# Side-chain swaps in a nanobody designed against a Blepharisma stoltei glutaredoxin domain-containing protein

Target sequence: MGCYCSGEDRHSDFHGCVNPFVQVVNDQIKEYDVIIYSKSKDEKSFEAKNLLRKYSIAFEYFELDKLNDDNQVHCVLVELTEKRHPPYIFINGKFWGGIVELQKGLESGEIKALLA

Starting nanobody sequence: EVQLLESGGGLVQAGDSLRLSCAASGRTSSIYAMGWFRQAPGKEREFVAAIIWSDDSTYYADSVKGRFTISRDNAKNTVYLQMNSLKPEDTAIYYCAAPRGKKSGLIGLASKYDYWGQGTQVTVSS

Predicted complex (target, then binder):
């Protein structure tokens, strides 16, 4: 039996056991070149999506508040990234950051080079 | 395997409108996005427009923004390119294309597309 996060992102208790949502997230981030974990009414999440569209970069996204997963994916993301709030941006299977890191990587051309 | 078939090309005059269609058949459940590219005589193939199935977000080359509109029907097997205010420089063979699987990234890069139609000629005379 796997362990699960406590339902809020203040503390995860998957230490000492396997959380099945870790594999869900790992599979998702490997499937897409660019993926955002977002919230449907979060301003920074909207900004990240719009910025990617401005640079003509297609992406997949999952809205944490709409996953109907008892907040498990969000809780796992907090543990994996140590970032408490969306957006969580993954590029080529690796955590890139949030809106600040995205903007810097787009302006520098680094993200486009990685995606070419 | 996915097959793409363009239609709707032809000879029109500058200022006219034209609507291209791209019908997808085969394993269409694997289509994540579809794009339009064009190739004029003596030029490289260039990106025109793309649409993403998951949220119907659209992308356009600067040269066609405000004049061309990409859309798809509710059956999600046909994509359209509405071309308004056509100019002689829009003359080209227009290709529809789709990437394999659930790819994302640089939607305007032709090398990211695996399935291609045979193309349809659009000629815009003055």
């Amino acid at each position: 039996m796997g362990c699960y996060c406590s339902g809020e992102d203040r503390h995860s208790d998957f230490h000492g056991c396997v959380n099945p949502f870790v594999q869900v997230v790992n599979d998702q981030i490997k499937e897409y070149d660019v993926i955002i974990y977002s919230k449907s009414k979060d301003e920074k999440s909207f900004e990240a999506k719009n910025l990617l569209r401005k640079y003509s970069i297609a992406f997949e996204y999952f809205e944490l508040d709409k996953l109907n997963d008892d907040n498990q994916v969000h809780c796992v993301l907090v543990e994996l990234t140590e970032k408490r709030h969306p957006p969580y941006i993954f590029i080529n299977g690796k955590f890139w950051g949030g809106i600040v890191e995205l903007q810097k990587g787009l302006e520098s051309g680094e993200i486009k080079a990685l995606l070419a | 395997e996915v097959q793409l078939l363009e239609s709707g090309g032809g000879l029109v005059q500058a200022g006219d409108s034209l609507r291209l269609s791209c019908a997808a058949s085969g394993r269409t459940s694997s289509i994540y996005a579809m794009g339009w590219f064009r190739q004029a005589p003596g030029k490289e193939r260039e990106f025109v427009a793309a649409i993403i199935w998951s949220d119907d977000s659209t992308y356009y080359a600067d040269s066609v923004k405000g004049r061309f509109t990409i859309s798809r029907d509710n059956a999600k097997n046909t994509v359209y390119l509405q071309m308004n205010s056509l100019k002689p420089e829009d003359t080209a063979i227009y290709y529809c294309a789709a990437p394999r699987g659930k790819k994302s990234g640089l939607i305007g890069l032709a090398s990211k597309y695996d399935y291609w139609g045979q193309g349809t000629q659009v000629t815009v005379s003055s």

The site on this glutaredoxin domain-containing protein runs along a loop (Ser56 to Phe59) into a strand (Glu60 to Phe62), flanked by Arg53, Asp33 and the C-terminal Leu115 and Ala116. The binder meets it with its CDR2 and CDR3 loops. Numbering is sequential along each chain.

Every structure and every statement about binding comes from prediction, not measurement. Each candidate is compared with the parent sequence, the best design up to that point.

## 1. Isoleucine 107 to phenylalanine

With isoleucine 107 swapped to phenylalanine, predicted engagement with the target fades sharply. In the parent, this CDR3 residue forms a backbone hydrogen bond with target Ser56 and rests against Ser56 and Ala58. The candidate cannot be placed reliably, perhaps because a rigid ring crowds that close approach.

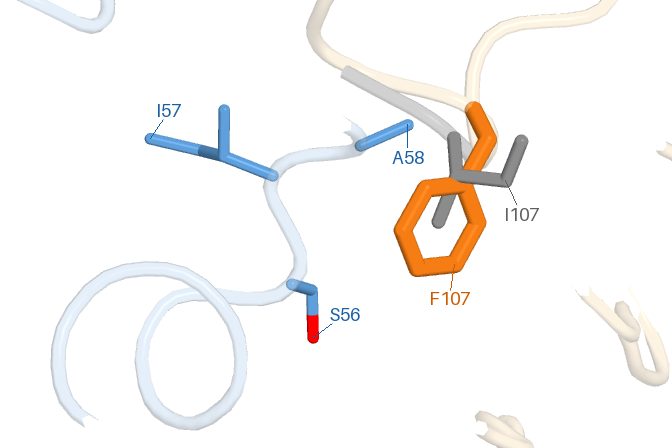
Isoleucine 107 to phenylalanine near Ser56, Ile57 and Ala58, with the old side chain gray, the new one orange and target residues blue. Here and below, any dashes link polar atoms that lie close in one sampled model; some don't hold up in repeat predictions, and the text doesn't count them.

## 2. Tyrosine 59 to lysine

Swapping tyrosine 59 to lysine greatly reduces predicted binding. The CDR2 tyrosine lies against target Arg53, Ser56 and Ile57, whereas the candidate's placement is uncertain. Lysine gives up a broad aromatic face and may bring unwelcome positive charge toward Arg53.

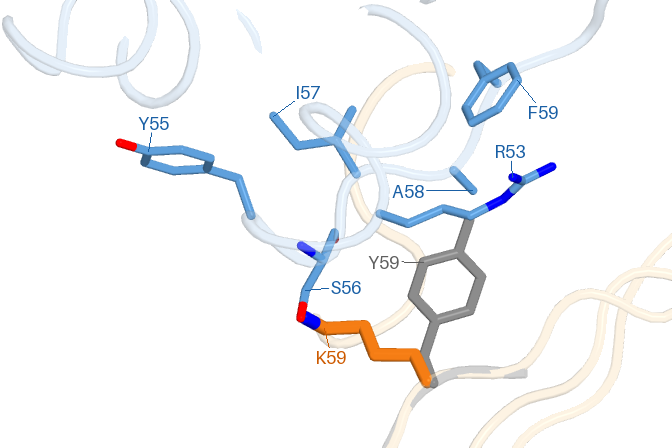
Tyrosine 59 to lysine, laid onto the parent's pose, near target Arg53, Ser56 and Ile57.

## 3. Leucine 109 to valine

For leucine 109 to valine, the predicted change in binding is negligible. This CDR3 leucine only grazes target Ala116, and the shorter valine makes no lasting contact, so little seems to be at stake. The parent sequence is retained.

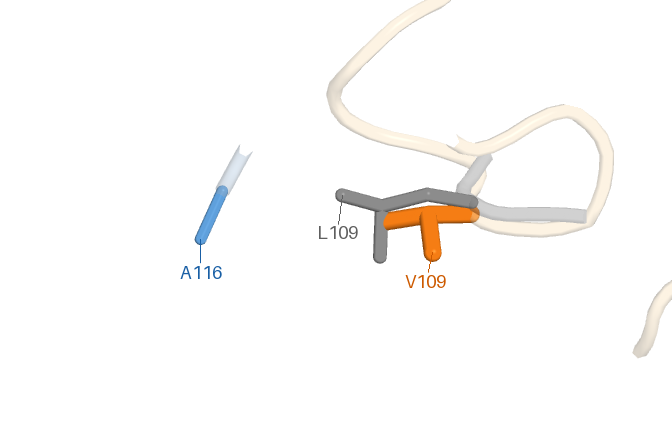
Leucine 109 to valine near target Ala116.

## 4. Glycine 105 to serine and leucine 106 to lysine

Predicted binding deteriorates greatly after swapping glycine 105 to serine and leucine 106 to lysine. In the parent's CDR3, Gly105 hydrogen-bonds backbone to backbone with target Ala58, while Leu106 covers target Ile57, Leu115 and Ala116. No dependable arrangement emerges for the candidate. Crowding at the backbone bond and charge on a hydrophobic patch are both plausible causes.

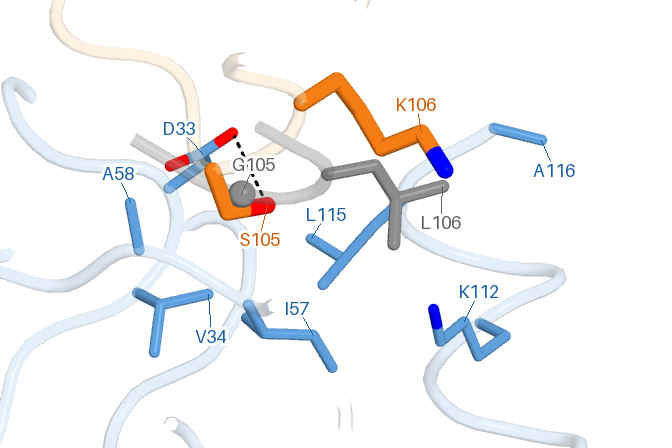
Glycine 105 to serine and leucine 106 to lysine near target Ile57, Ala58, Leu115 and Ala116.

## 5. Tyrosine 59 to tryptophan

Following the swap of tyrosine 59 to tryptophan, the nanobody is predicted to bind more weakly. The tyrosine's seat against target Arg53, Ser56 and Ile57 gives way to an uncertain placement. The loss is milder than with lysine, suggesting that an aromatic ring helps but its size and shape also matter.

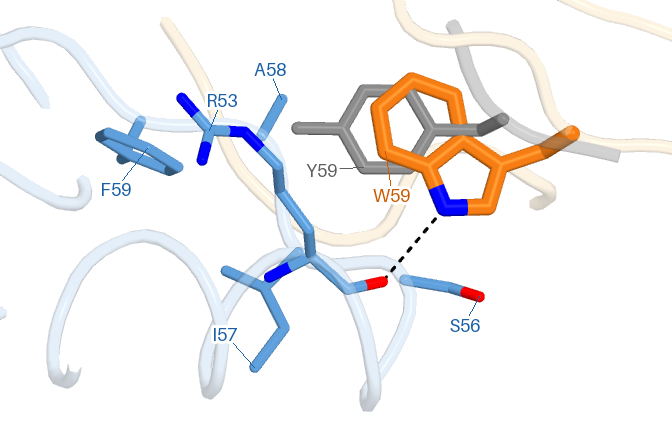
Tyrosine 59 to tryptophan near target Arg53, Ser56 and Ile57.

## 6. Glycine 105 to asparagine

With glycine 105 swapped to asparagine, engagement with the target likely fades. Asparagine could in principle keep the backbone bond to target Ala58, yet the complex is no longer well defined. The position may need glycine's small size or its freedom to adopt unusual backbone angles.

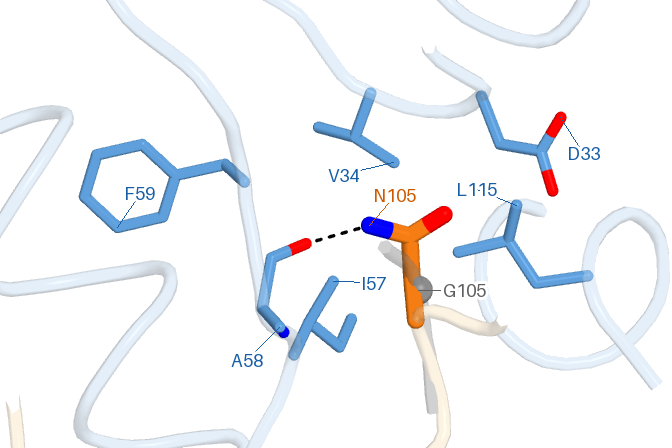
Glycine 105 to asparagine near target Asp33, Val34 and Ala58.

## 7. Tyrosine 32 to glutamine

Swapping tyrosine 32 to glutamine boosts predicted binding. The CDR1 tyrosine only brushes target Phe59 and Glu60, and glutamine has no persistent contact. Elsewhere, binder Lys112 trades its hydrogen bond to the target's Leu115 backbone for a salt bridge with Asp33. Binder Ser104 loses its bond to the target's Val34 backbone, and binder Ile107 leaves Ala58. Any benefit therefore seems indirect, perhaps a resettling of CDR3. This candidate becomes the parent sequence.

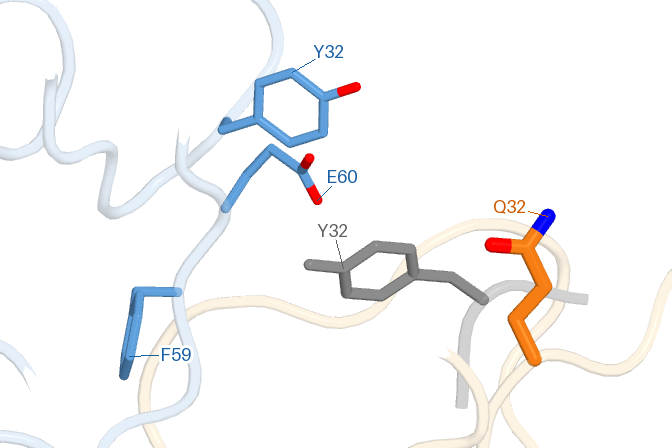
Binder tyrosine 32 to glutamine near target Tyr32, Phe59 and Glu60.

## 8. Tyrosine 59 to glutamate and serine 104 to proline

For tyrosine 59 to glutamate together with serine 104 to proline, the prediction is a large decrease in binding. The parent's Tyr59 rests on target Arg53, Ser56 and Ala58, and its Ser104 touches Phe59 and hydrogen-bonds to the Asp33 backbone. The candidate finds no reliable position. Glutamate removes the ring, while proline removes a hydroxyl and stiffens CDR3, and either could be responsible.

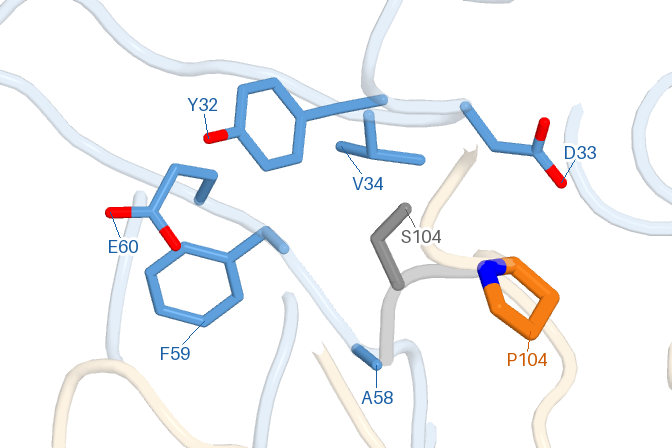
Serine 104 to proline near target Asp33 and Phe59.

## 9. Serine 57 to glutamate and leucine 106 to threonine

Predicted binding worsens markedly after swapping serine 57 to glutamate and leucine 106 to threonine. The CDR2 serine just reaches target Arg53, while the leucine lies against target Lys112, Leu115 and Ala116. Although glutamate might pair with Arg53, the candidate's placement is unresolved. The shorter, more polar threonine may cover the hydrophobic patch poorly, but its effect is not isolated.

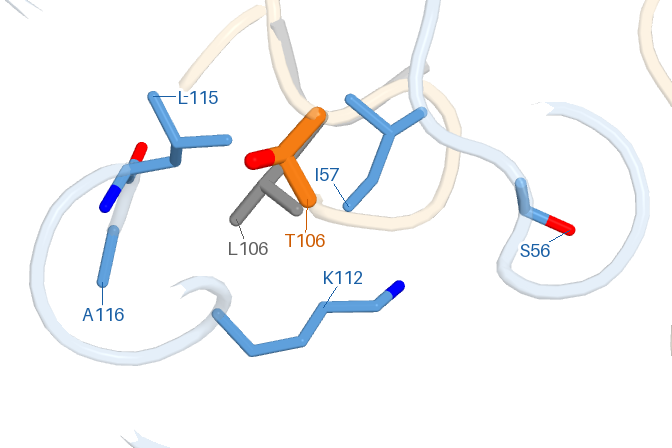
Leucine 106 to threonine near target Lys112, Leu115 and Ala116.

## 10. Glycine 105 to tryptophan

Following the swap of glycine 105 to tryptophan, the nanobody is expected to bind far more weakly. Glycine's backbone bond with target Ala58 holds the chains close, and with tryptophan no trustworthy arrangement appears. A space that seems too tight for asparagine would hardly admit an indole ring.

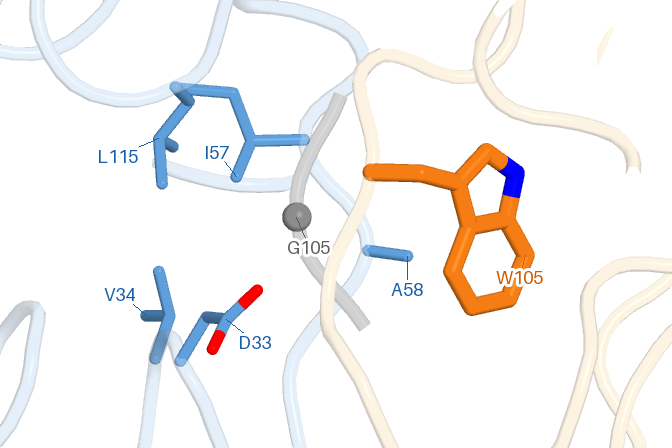
Glycine 105 to tryptophan near target Asp33, Ile57 and Ala58.

## 11. Lysine 102 to arginine and leucine 106 to phenylalanine

With lysine 102 swapped to arginine and leucine 106 to phenylalanine, predicted engagement falls steeply. In the parent's CDR3, Lys102 lies along target Tyr32 and hydrogen-bonds to it, and Leu106 meets target Lys112, Leu115 and Ala116. The candidate cannot be positioned with confidence. Charge and hydrophobicity are preserved, so shape may be the obstacle at either position.

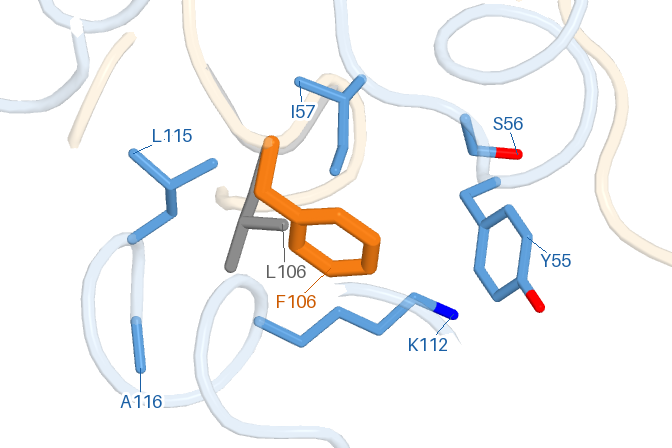
Leucine 106 to phenylalanine near target Lys112, Leu115 and Ala116.

## 12. Lysine 102 to glycine

Swapping lysine 102 to glycine strongly reduces predicted binding. Glycine has neither the aliphatic stem to lie against target Tyr32 nor the amine to bond with it, and the placement becomes doubtful. The lysine appears to anchor this edge, although added loop flexibility could also contribute.

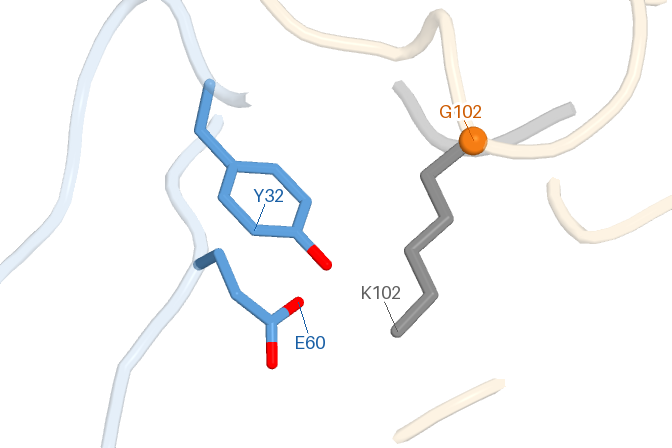
Lysine 102 to glycine, laid onto the parent's pose, near target Tyr32 and Glu60.

## 13. Aspartate 55 to asparagine

For aspartate 55 to asparagine, the predicted change is an increase in binding. The CDR2 aspartate only skims target Arg53 and Tyr61, whereas asparagine rests on Tyr61 and hydrogen-bonds to the Phe59 backbone. Its amide can donate a hydrogen bond where a carboxylate cannot, and losing a negative charge near target Glu60 may also help.

The binder shifts as well. Its Ile52 meets target Ala58, its Ser54 bonds to Glu60 and its Ser57 to Arg53, while its Tyr59 leaves Ala58, its Ser104 releases the Asp33 backbone and its Leu109 leaves Ala116. This candidate becomes the parent sequence.

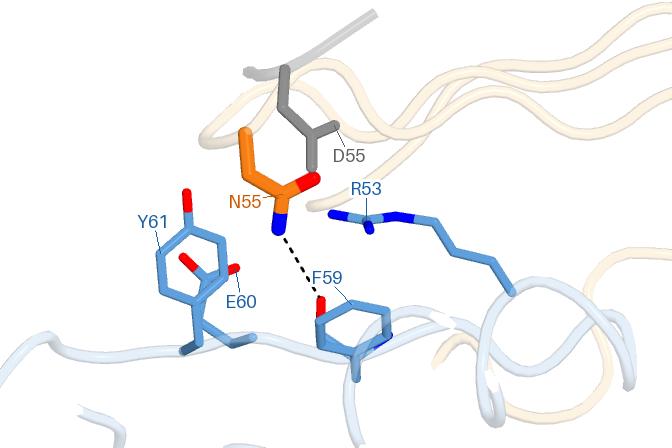
Aspartate 55 to asparagine near target Arg53, Phe59, Glu60 and Tyr61.

## 14. Serine 54 to arginine and glycine 108 to arginine

Predicted binding improves after swapping serine 54 to arginine and glycine 108 to arginine. In CDR2, the serine's hydrogen bond to target Glu60 becomes a salt bridge, with Arg54 also lying against the glutamate. In CDR3, where glycine had no regular contact, Arg108 touches and hydrogen-bonds to target Ser56. Both long side chains find polar partners, so the gain cannot be assigned to either. Both are carried into the parent sequence.

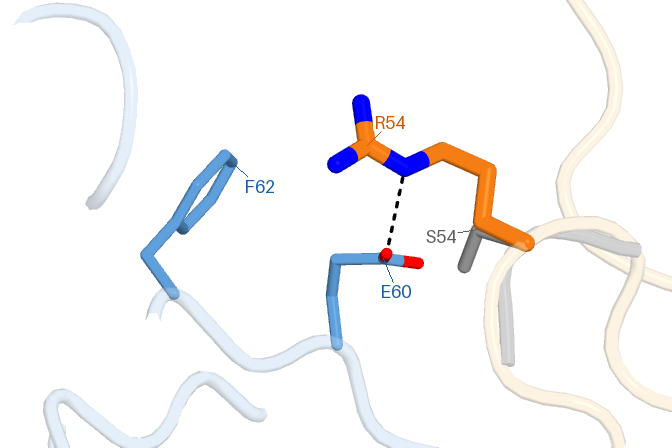
Serine 54 to arginine near target Glu60 and Phe62.

## 15. Tyrosine 59 to valine

Following the swap of tyrosine 59 to valine, the nanobody is predicted to bind much more weakly. The parent's tyrosine covers target Arg53, Ser56 and Ile57 and hydrogen-bonds to the Ile57 backbone. The valine candidate has no settled position, probably because hydrophobicity cannot replace the ring's reach and shape.

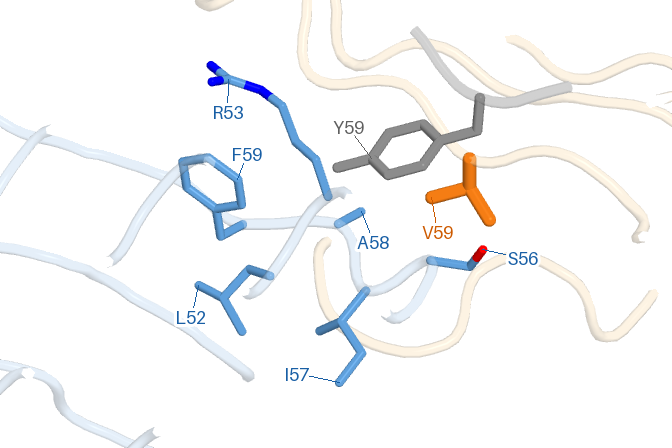
Tyrosine 59 to valine near target Arg53, Ser56 and Ile57.

## 16. Glycine 105 to proline

With glycine 105 swapped to proline, modelled engagement drops sharply. The glycine backbone now bonds to target Asp33 as well as Ala58, while the candidate's placement is unreliable. Proline adds bulk, restricts the backbone and lacks an amide hydrogen, all of which plausibly disturb this close fit.

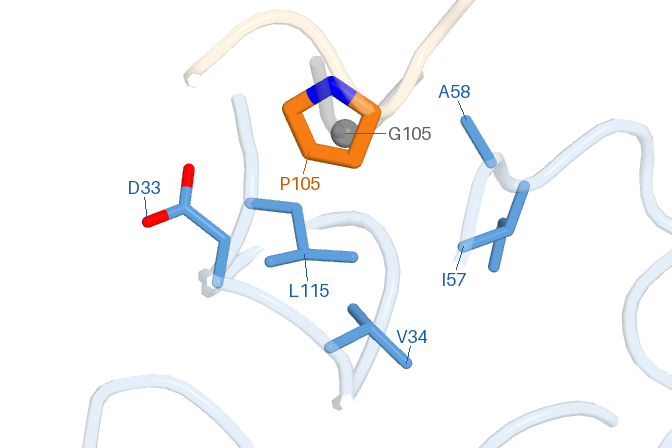
Glycine 105 to proline near target Asp33 and Ala58.

## 17. Lysine 103 to arginine

Swapping lysine 103 to arginine greatly reduces predicted binding. The CDR3 lysine hydrogen-bonds to the target's Lys30 backbone and rests on Asp33. Arginine instead lies on target Phe59, bonds to its backbone and forms a salt bridge with Glu60. Binder Gln32 gains a bond to target Glu31, binder Arg54 one to the Tyr61 backbone, and binder Tyr59 touches Ala58, but binder Ser57 and Tyr59 both lose target Arg53. The contacts do not clearly explain so large a decline, though the lost hold on Arg53 and Lys30 may outweigh the gains.

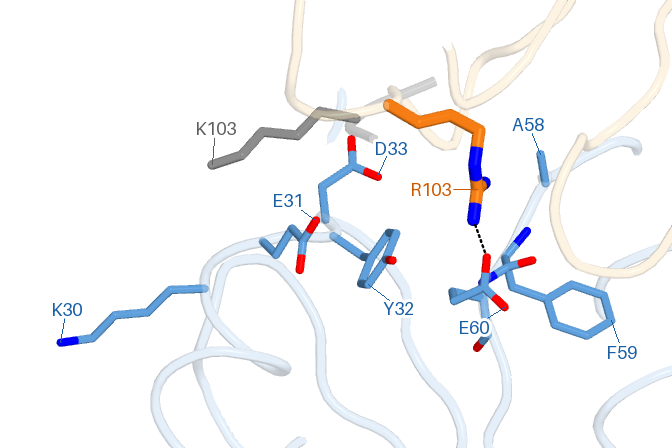
Lysine 103 to arginine near target Lys30, Asp33, Phe59 and Glu60.

## What the predictions favor

Candidate 14 is the best design, with a confidently modelled interface and far better predicted binding than the start. It carries tyrosine 32 to glutamine, serine 54 to arginine, aspartate 55 to asparagine and glycine 108 to arginine.

Final sequence: EVQLLESGGGLVQAGDSLRLSCAASGRTSSIQAMGWFRQAPGKEREFVAAIIWRNDSTYYADSVKGRFTISRDNAKNTVYLQMNSLKPEDTAIYYCAAPRGKKSGLIRLASKYDYWGQGTQVTVSS

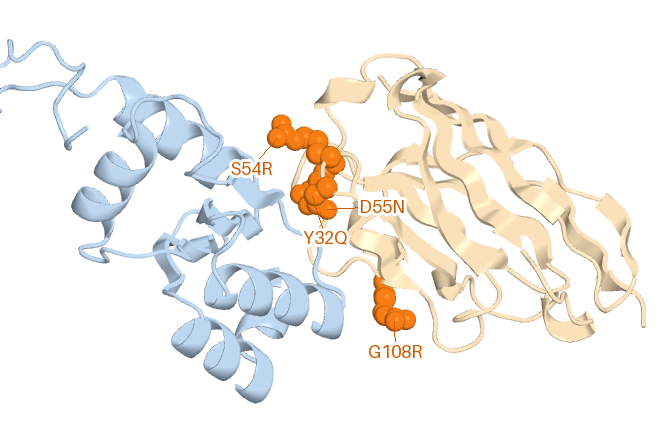
The final complex, with the target pale blue, the binder pale orange and side chains that differ from the start as orange spheres.

The predictions favor a CDR3 that pairs its backbone closely with the target's Ser56 and Ala58, using glycine at 105 and isoleucine at 107. Leucine at binder position 106 suits the target's C-terminal patch, although it is only ever swapped alongside another residue. Lysines at binder positions 102 and 103 hold the target's Lys30 to Asp33 edge. In CDR2, tyrosine is preferred at 59, against target Arg53, Ser56 and Ile57.

Around this core, the models favor a neutral amide at binder position 55 for the target's Phe59 backbone, glutamine over tyrosine at 32 and, as a pair, arginines at 54 and 108 facing target Glu60 and Ser56. They argue against a side chain at binder position 105, phenylalanine at 107, replacing Tyr59 or stripping Lys102 of its side chain. Even arginine for lysine at 103 is disfavored, despite its new salt bridge.